Student: How does a binder grip an exposed strand and a neighboring helix studded with charges? That is the problem posed by this GyrI-like small molecule binding domain-containing protein from Bacillales.

The target: MEIVIETILNIEGNRGLRRGTFHVLDREFKKNPTFTAAVTAYEWIQSQIRESGFRQTVIEKVTWNENNDITEDVKQIRPIIKDDLPF

The starting 90-residue minibinder: NKAKIKIKKIGDKTVELEIVKLPVKKGASVEINARFEDDELIFEVDIKKADGLSLEIRNTVQNVKSLKSRRRAVLSQVALIERILDKELN

The predicted pose of the binder on its target:
């Protein structure tokens, strides 16, 4: 199935809105839609930070399908690694 | 192949752009619009990928008052959009 993710990031003072469509697995989405969307958004935000040259980024807002605010859910996503990510 | 966007003119309110080259030749489309509103540069990009997925971008660069800062902001945004297109359309 497809969901729409919108991110509003502030990258060193420049505000960027991105809205994109994503394929998600129906099974995973039905089990936990908030988590599935948050992981998808987290991975996309990492990509956007990389594109910017790893500049300091503030996550201002993240939603899926317009009205489902997952900003805090995305901020809590952590990979299991020794090094911390910038958020 | 890499994306190439030519800056044709930087006017008082509008930025005229031309997409010279895209990384993929068919099944994808890109539209770019850029303008100044007050002291802000606004870039809008609509990307439709060959697989039917879409990406919409709206970047705002604040405090672009001088001609020099406006030119720098346009160049920086074009370079960023080219990098995004190289990633999304390859």
């Amino acid at each position: 199935m497809e969901i729409v993710i919108e991110t509003i990031l502030n990258i060193e003072g420049n505000r960027g809105l991105r809205r994109g469509t994503f394929h998600v697995l129906d099974r995973e989405f039905k089990k936990n839609p908030t988590f599935t969307a948050a992981v998808t958004a987290y991975e996309w935000i990492q990509s956007q930070i990389r594109e910017s040259g790893f500049r300091q980024t503030v996550i201002e807002k993240v939603t899926w399908n317009e009205n489902n605010d997952i900003t805090e859910d995305v901020k809590q996503i952590r990979p299991i690694i020794k090094d911390d990510l910038p958020f | 192949n890499k994306a190439k966007i030519k800056i044709k003119k930087i006017g008082d309110k509008t930025v005229e752009l031309e997409i010279v080259k895209l990384p993929v030749k068919k099944g994808a489309s890109v539209e770019i619009n850029a303008r100044f509103e007050d002291d802000e540069l606004i870039f809008e990009v609509d990307i439709k990928k060959a697989d039917g997925l879409s990406l919409e971008i709206r970047n705002t660069v604040q405090n672009v008052k001088s001609l020099k800062s406006r030119r720098r902001a346009v160049l920086s945004q074009v370079a960023l959009i080219e990098r995004i297109l190289d990633k999304e359309l390859n």

Tutor: It must satisfy backbone hydrogen bonds while accommodating those charges. Binder residues 53–61 run along target R15–T21, and a binder helix meets target S47 and E51. All structures and binding effects here are computed, with nothing measured.

Student: Up, down or flat: how does N1D with R58Y and T60N affect binding? Binder N1 has no steady contact; R58 and T60 pair backbones with target L17 and R15.

Tutor: Sharply down from the start, the prediction says. No reliable pose emerges, so contacts cannot explain why.

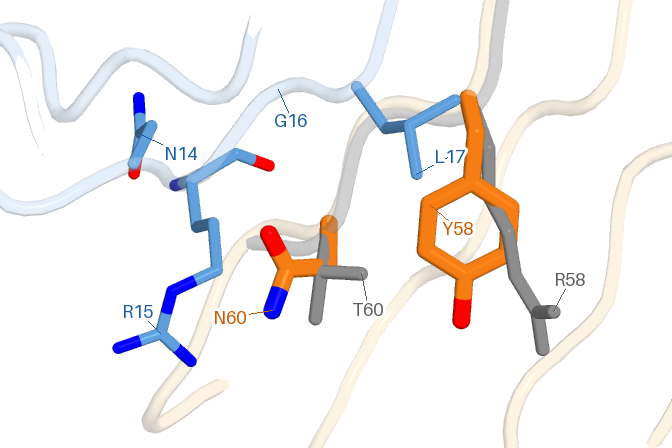
R58Y and T60N overlaid on the earlier pose, with old side chains gray, new ones orange, and target residues, including R15 and L17, blue. In every panel, a dashed line is a polar contact in that particular model; the discussion ignores those that don't recur across predictions.

Student: Could L53I with S54P weaken the interaction? Binder L53 touches target E2, T21 and H23; S54 hydrogen-bonds to that threonine.

Tutor: Yes, a large loss is predicted, with no convincing pose. Proline lacks a backbone NH, which may disrupt strand pairing.

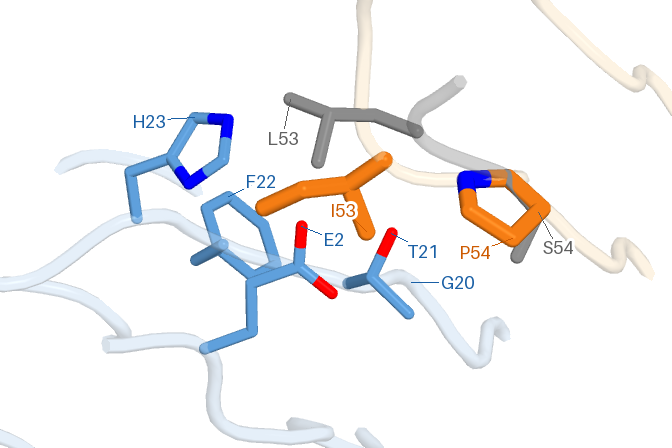
L53I and S54P overlaid on the earlier pose beside target E2, T21 and H23.

Student: Is I19L with T60Q an upgrade? Binder I19 has no steady contact; T60 pairs with target R15.

Tutor: More of a predicted sidegrade, so the start remains the running best. Q60 keeps the pairing and rests against target R15, while small gains and losses elsewhere may cancel.

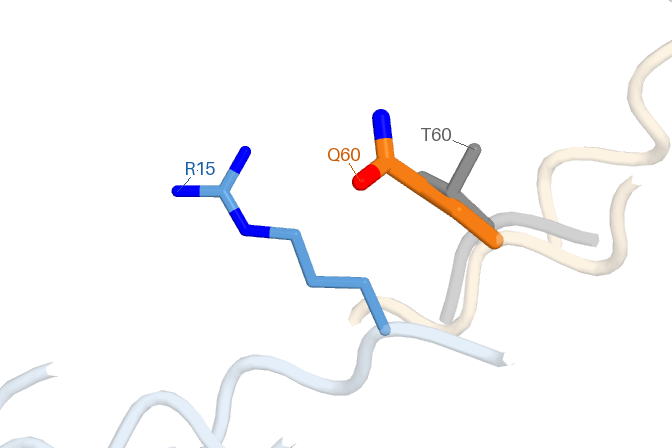
T60Q beside target R15.

Student: Any penalty from L55H with L80R? Binder L55 lies against target R18 and W44, and L80 against target E51.

Tutor: Yes, a heavy predicted penalty, with no dependable pose. Both positions may need nonpolar side chains, though neither mutation is isolated.

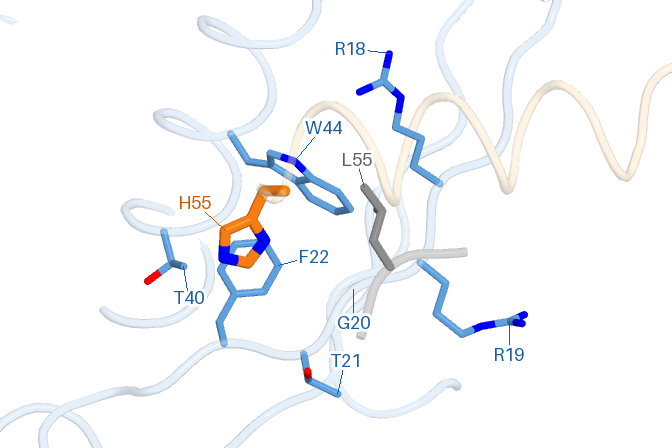
L55H overlaid on the earlier pose near target R18 and W44.

Student: What would you expect from L53K with I84V? Binder L53 touches target E2, T21 and H23; I84 touches target R18 and E51.

Tutor: Expect stronger binding, probably; this becomes the running best. K53 forms a salt bridge with target E2 and still touches T21, V84 only grazes its partners, and binder R58 now leans on target L17. The new charge pair plausibly helps.

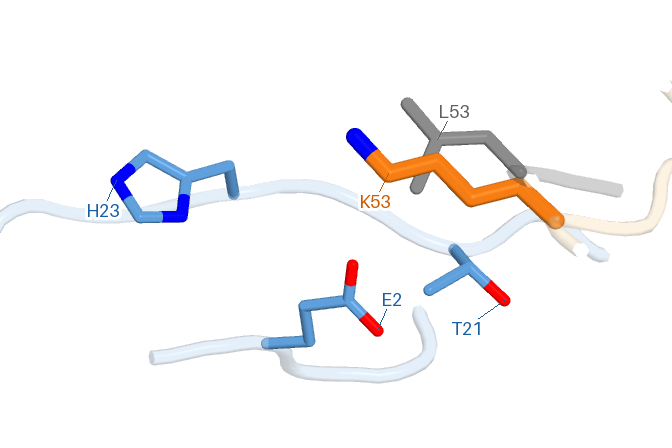
L53K beside target E2, T21 and H23.

Student: Up, down or flat for E56K, R83Q and K87R? Binder E56 pairs and salt-bridges with target R19, R83 bonds to target E51's backbone, and K87 engages target S47 and E51.

Tutor: Far down in the prediction, without a trustworthy pose. Lysine facing target R19 may turn attraction into repulsion.

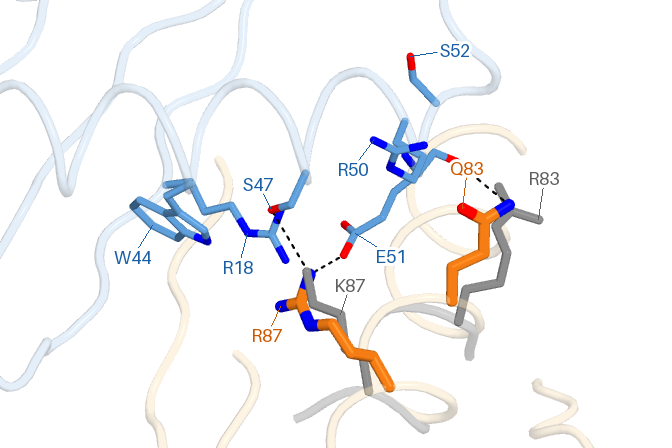
K87R and R83Q near target S47, R50 and E51.

Student: Could R58Q, L80I and V84I weaken the interaction? Binder R58 pairs with and touches target L17, L80 touches target E51, and V84 grazes target R18 and E51.

Tutor: Yes, much weaker binding is expected. I84 reaches target R18, but Q58 keeps only its backbone bond, and binder I80 and R83 lose hold of target E51. The helix may sit less snugly.

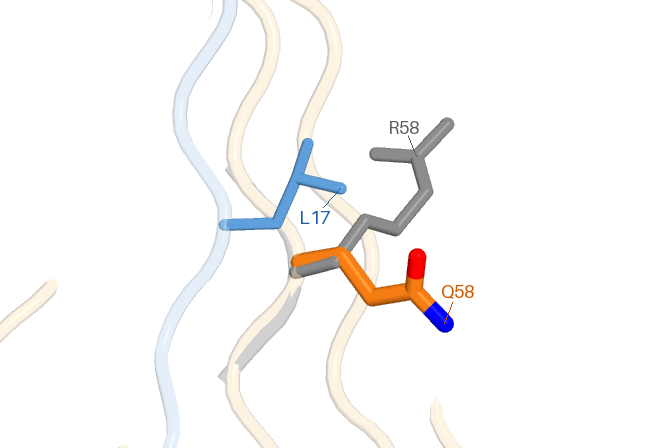
R58Q beside target L17.

Student: Is L80P with V84S an upgrade? Binder L80 rests on target E51, while V84 skims target R18 and E51.

Tutor: No, a steep predicted downgrade. S84 hydrogen-bonds to both, but P80 hardly reaches the glutamate. Proline may distort the helix, and new hydrogen bonds must repay the cost of displacing water.

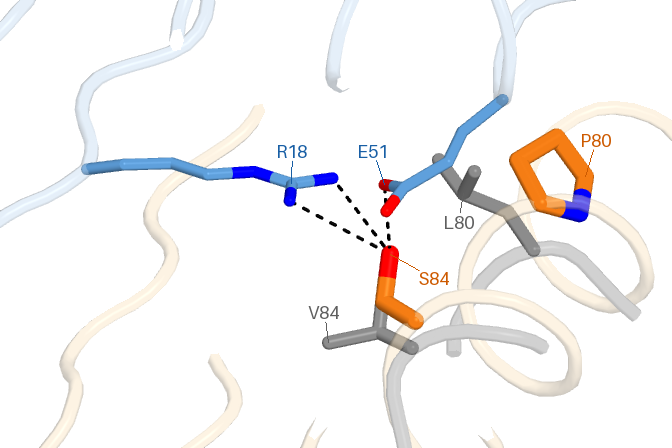
V84S and L80P near target R18 and E51.

Student: Any penalty from L55F with R58K? Binder L55 touches target W44, and R58 lies along target L17.

Tutor: Yes, a large computed penalty, and the pose is uncertain. A rigid ring may fit poorly beside target W44, or lysine may be an inadequate substitute for arginine.

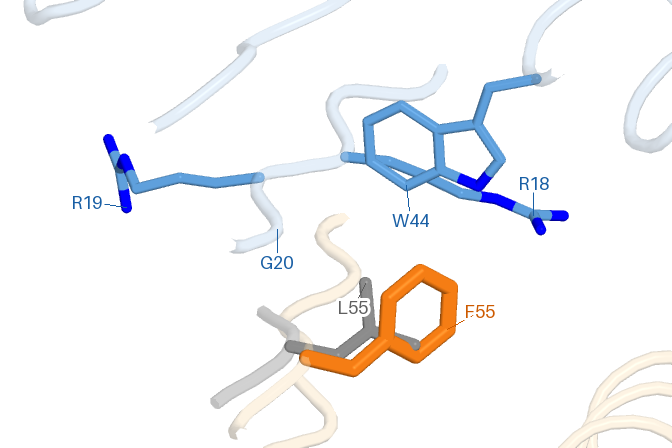
L55F near target R18 and W44.

Student: What would you expect from E56D with R58E? Binder E56 salt-bridges to target R19, and R58 pairs with target L17.

Tutor: Expect much weaker binding, with no credible pose. Aspartate may be too short for the bridge, and the charge reversal at 58 could also hurt.

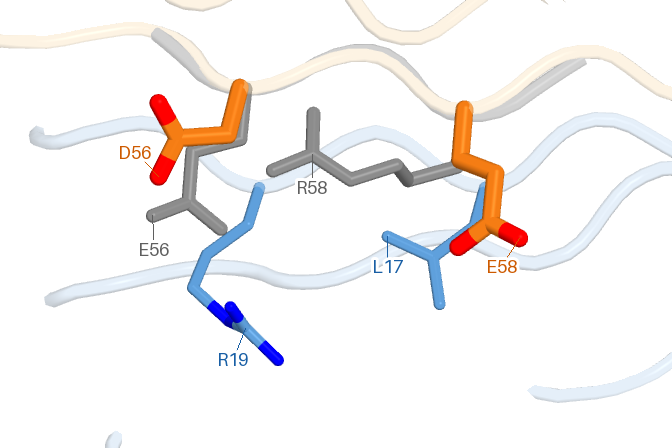
E56D and R58E overlaid on the earlier pose beside target L17 and R19.

Student: Up, down or flat for S54W with L55M? Binder S54 pairs with target T21, and L55 touches target W44.

Tutor: Up, by prediction, and both mutations join the running best. W54 keeps the pairing and spreads over target V4, R19, G20 and T21, while flexible M55 still meets target W44. The broad indole probably helps by burying more surface, though methionine may contribute.

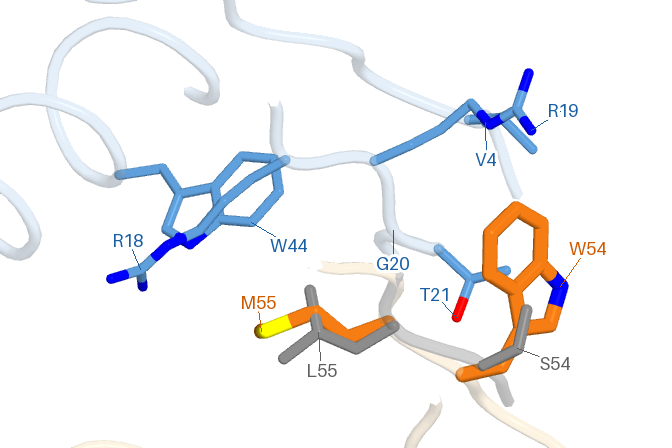
S54W and L55M among target V4, R19, G20, T21 and W44.

Student: Could E31S with V84I weaken the interaction? Binder E31 has no steady contact; V84 brushes target R18 and E51.

Tutor: Unlikely; predicted binding stays similar, and neither is kept. S31 makes no lasting contact, and I84 settles against both target residues, so that extra packing seems to matter little.

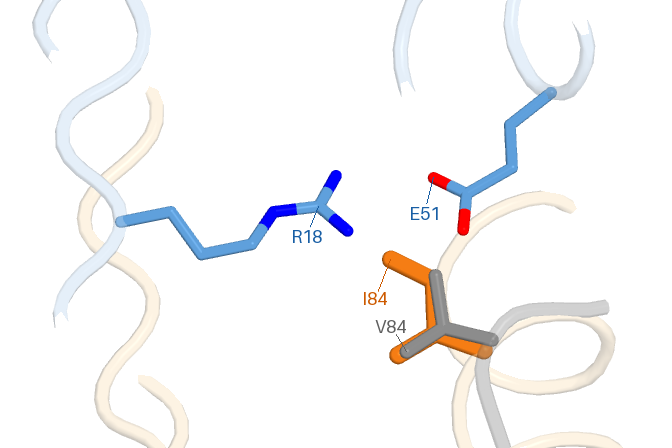
V84I beside target R18 and E51.

Student: Is I57F with R58K an upgrade? Binder I57 touches target R18; R58 pairs with and leans on target L17.

Tutor: No, a major predicted downgrade. F57 still touches target R18, and K58 retains only the backbone bond. So small a change in contacts doesn't explain the drop.

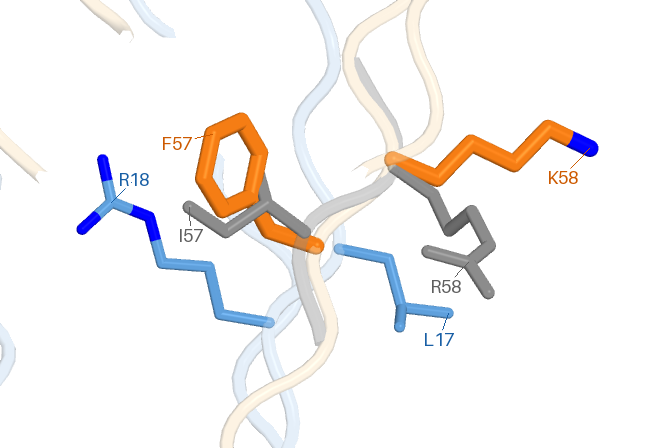
R58K and I57F beside target L17 and R18.

Student: Any penalty from R58E with R83Y? Binder R58 lies along target L17, and R83 bonds to target E51's backbone.

Tutor: Yes, a severe one is predicted. E58 keeps its pairing and gains a salt bridge with target R18, but binder Y83, L80 and V61 lose their contacts. One charge pair apparently cannot offset those losses.

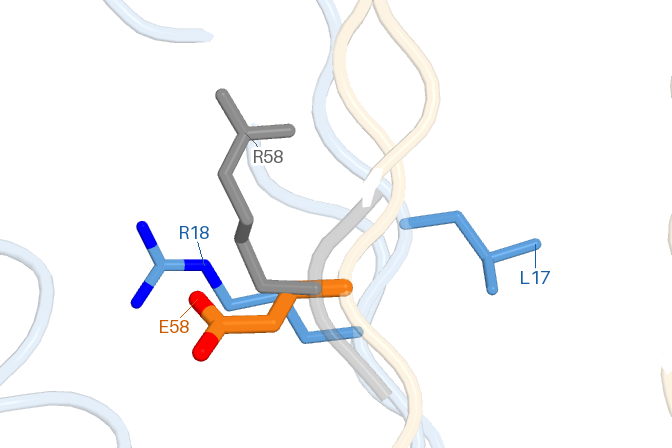
R58E near target L17 and R18, with the old binder overlaid on the new pose.

Student: What would you expect from N59S, V61A and K87T? Binder N59 grazes target R15–L17, V61 touches target N14, and K87 bonds with target S47 and E51.

Tutor: Expect far weaker binding. All three replacements make only glancing contact, although binder T60 gains a hydrogen bond to target R15. The shorter side chains probably lack reach.

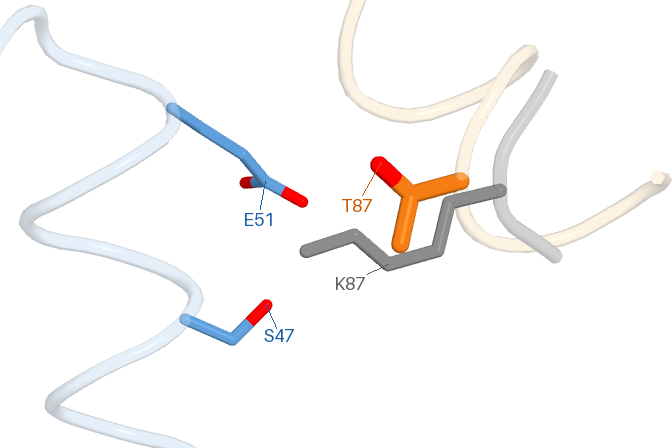
K87T near target S47 and E51.

Student: Up, down or flat for T60E, V64A and L75E? Binder T60 pairs with target R15; the other two have no steady contact.

Tutor: Up in the prediction, making this variant the running best. E60 keeps the pairing, A64 and E75 gain no contacts, and binder R58 stops leaning on target L17. Contacts don't explain the gain, though added negative charge might suit the arginine-rich target strand.

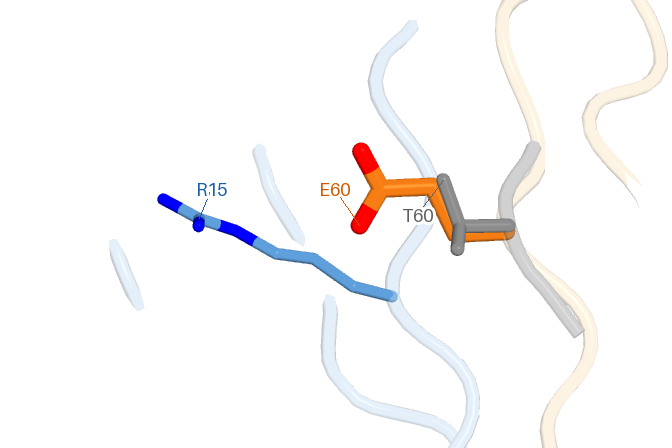
T60E beside target R15.

Student: Which design comes out best overall?

Tutor: The one carrying L53K, S54W, L55M, T60E, V64A, L75E and I84V. It is predicted to bind far better than the start, with a confidently modelled interface.

Its sequence: NKAKIKIKKIGDKTVELEIVKLPVKKGASVEINARFEDDELIFEVDIKKADGKWMEIRNEVQNAKSLKSRRRAVESQVALIERVLDKELN

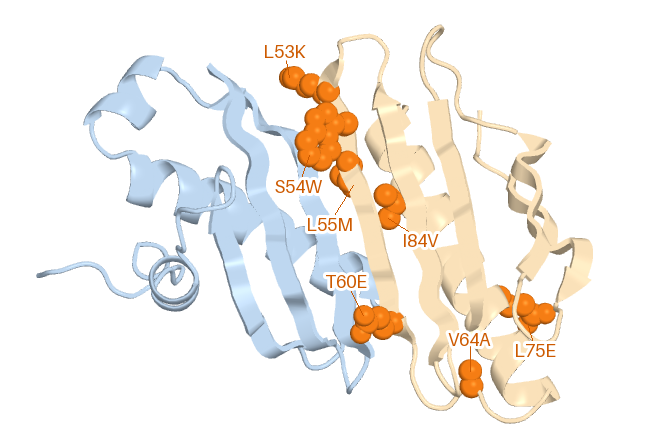
The final complex, with the target pale blue, the binder pale orange, and side chains that differ from the start as orange spheres.

Student: So what does this target want from a binder?

Tutor: The predictions favor an intact strand, with binder positions 54, 56, 58 and 60 pairing with target T21, R19, L17 and R15. Along it they favor broad tryptophan at 54, flexible nonpolar methionine or leucine at 55 against target W44, glutamate at 56 facing target R19, isoleucine at 57 and arginine at 58. Lysine suits 53, although its salt bridge is absent from the final model.

On the binder helix, they favor nonpolar L80 and long, basic R83 at target E51, with K87 reaching target S47; position 84 accepts valine or isoleucine. They disfavor proline in the strand or helix, rings at 55 and 57, and shortening or reversing the charged contacts. Because every variant combines mutations, each single-position preference remains an inference.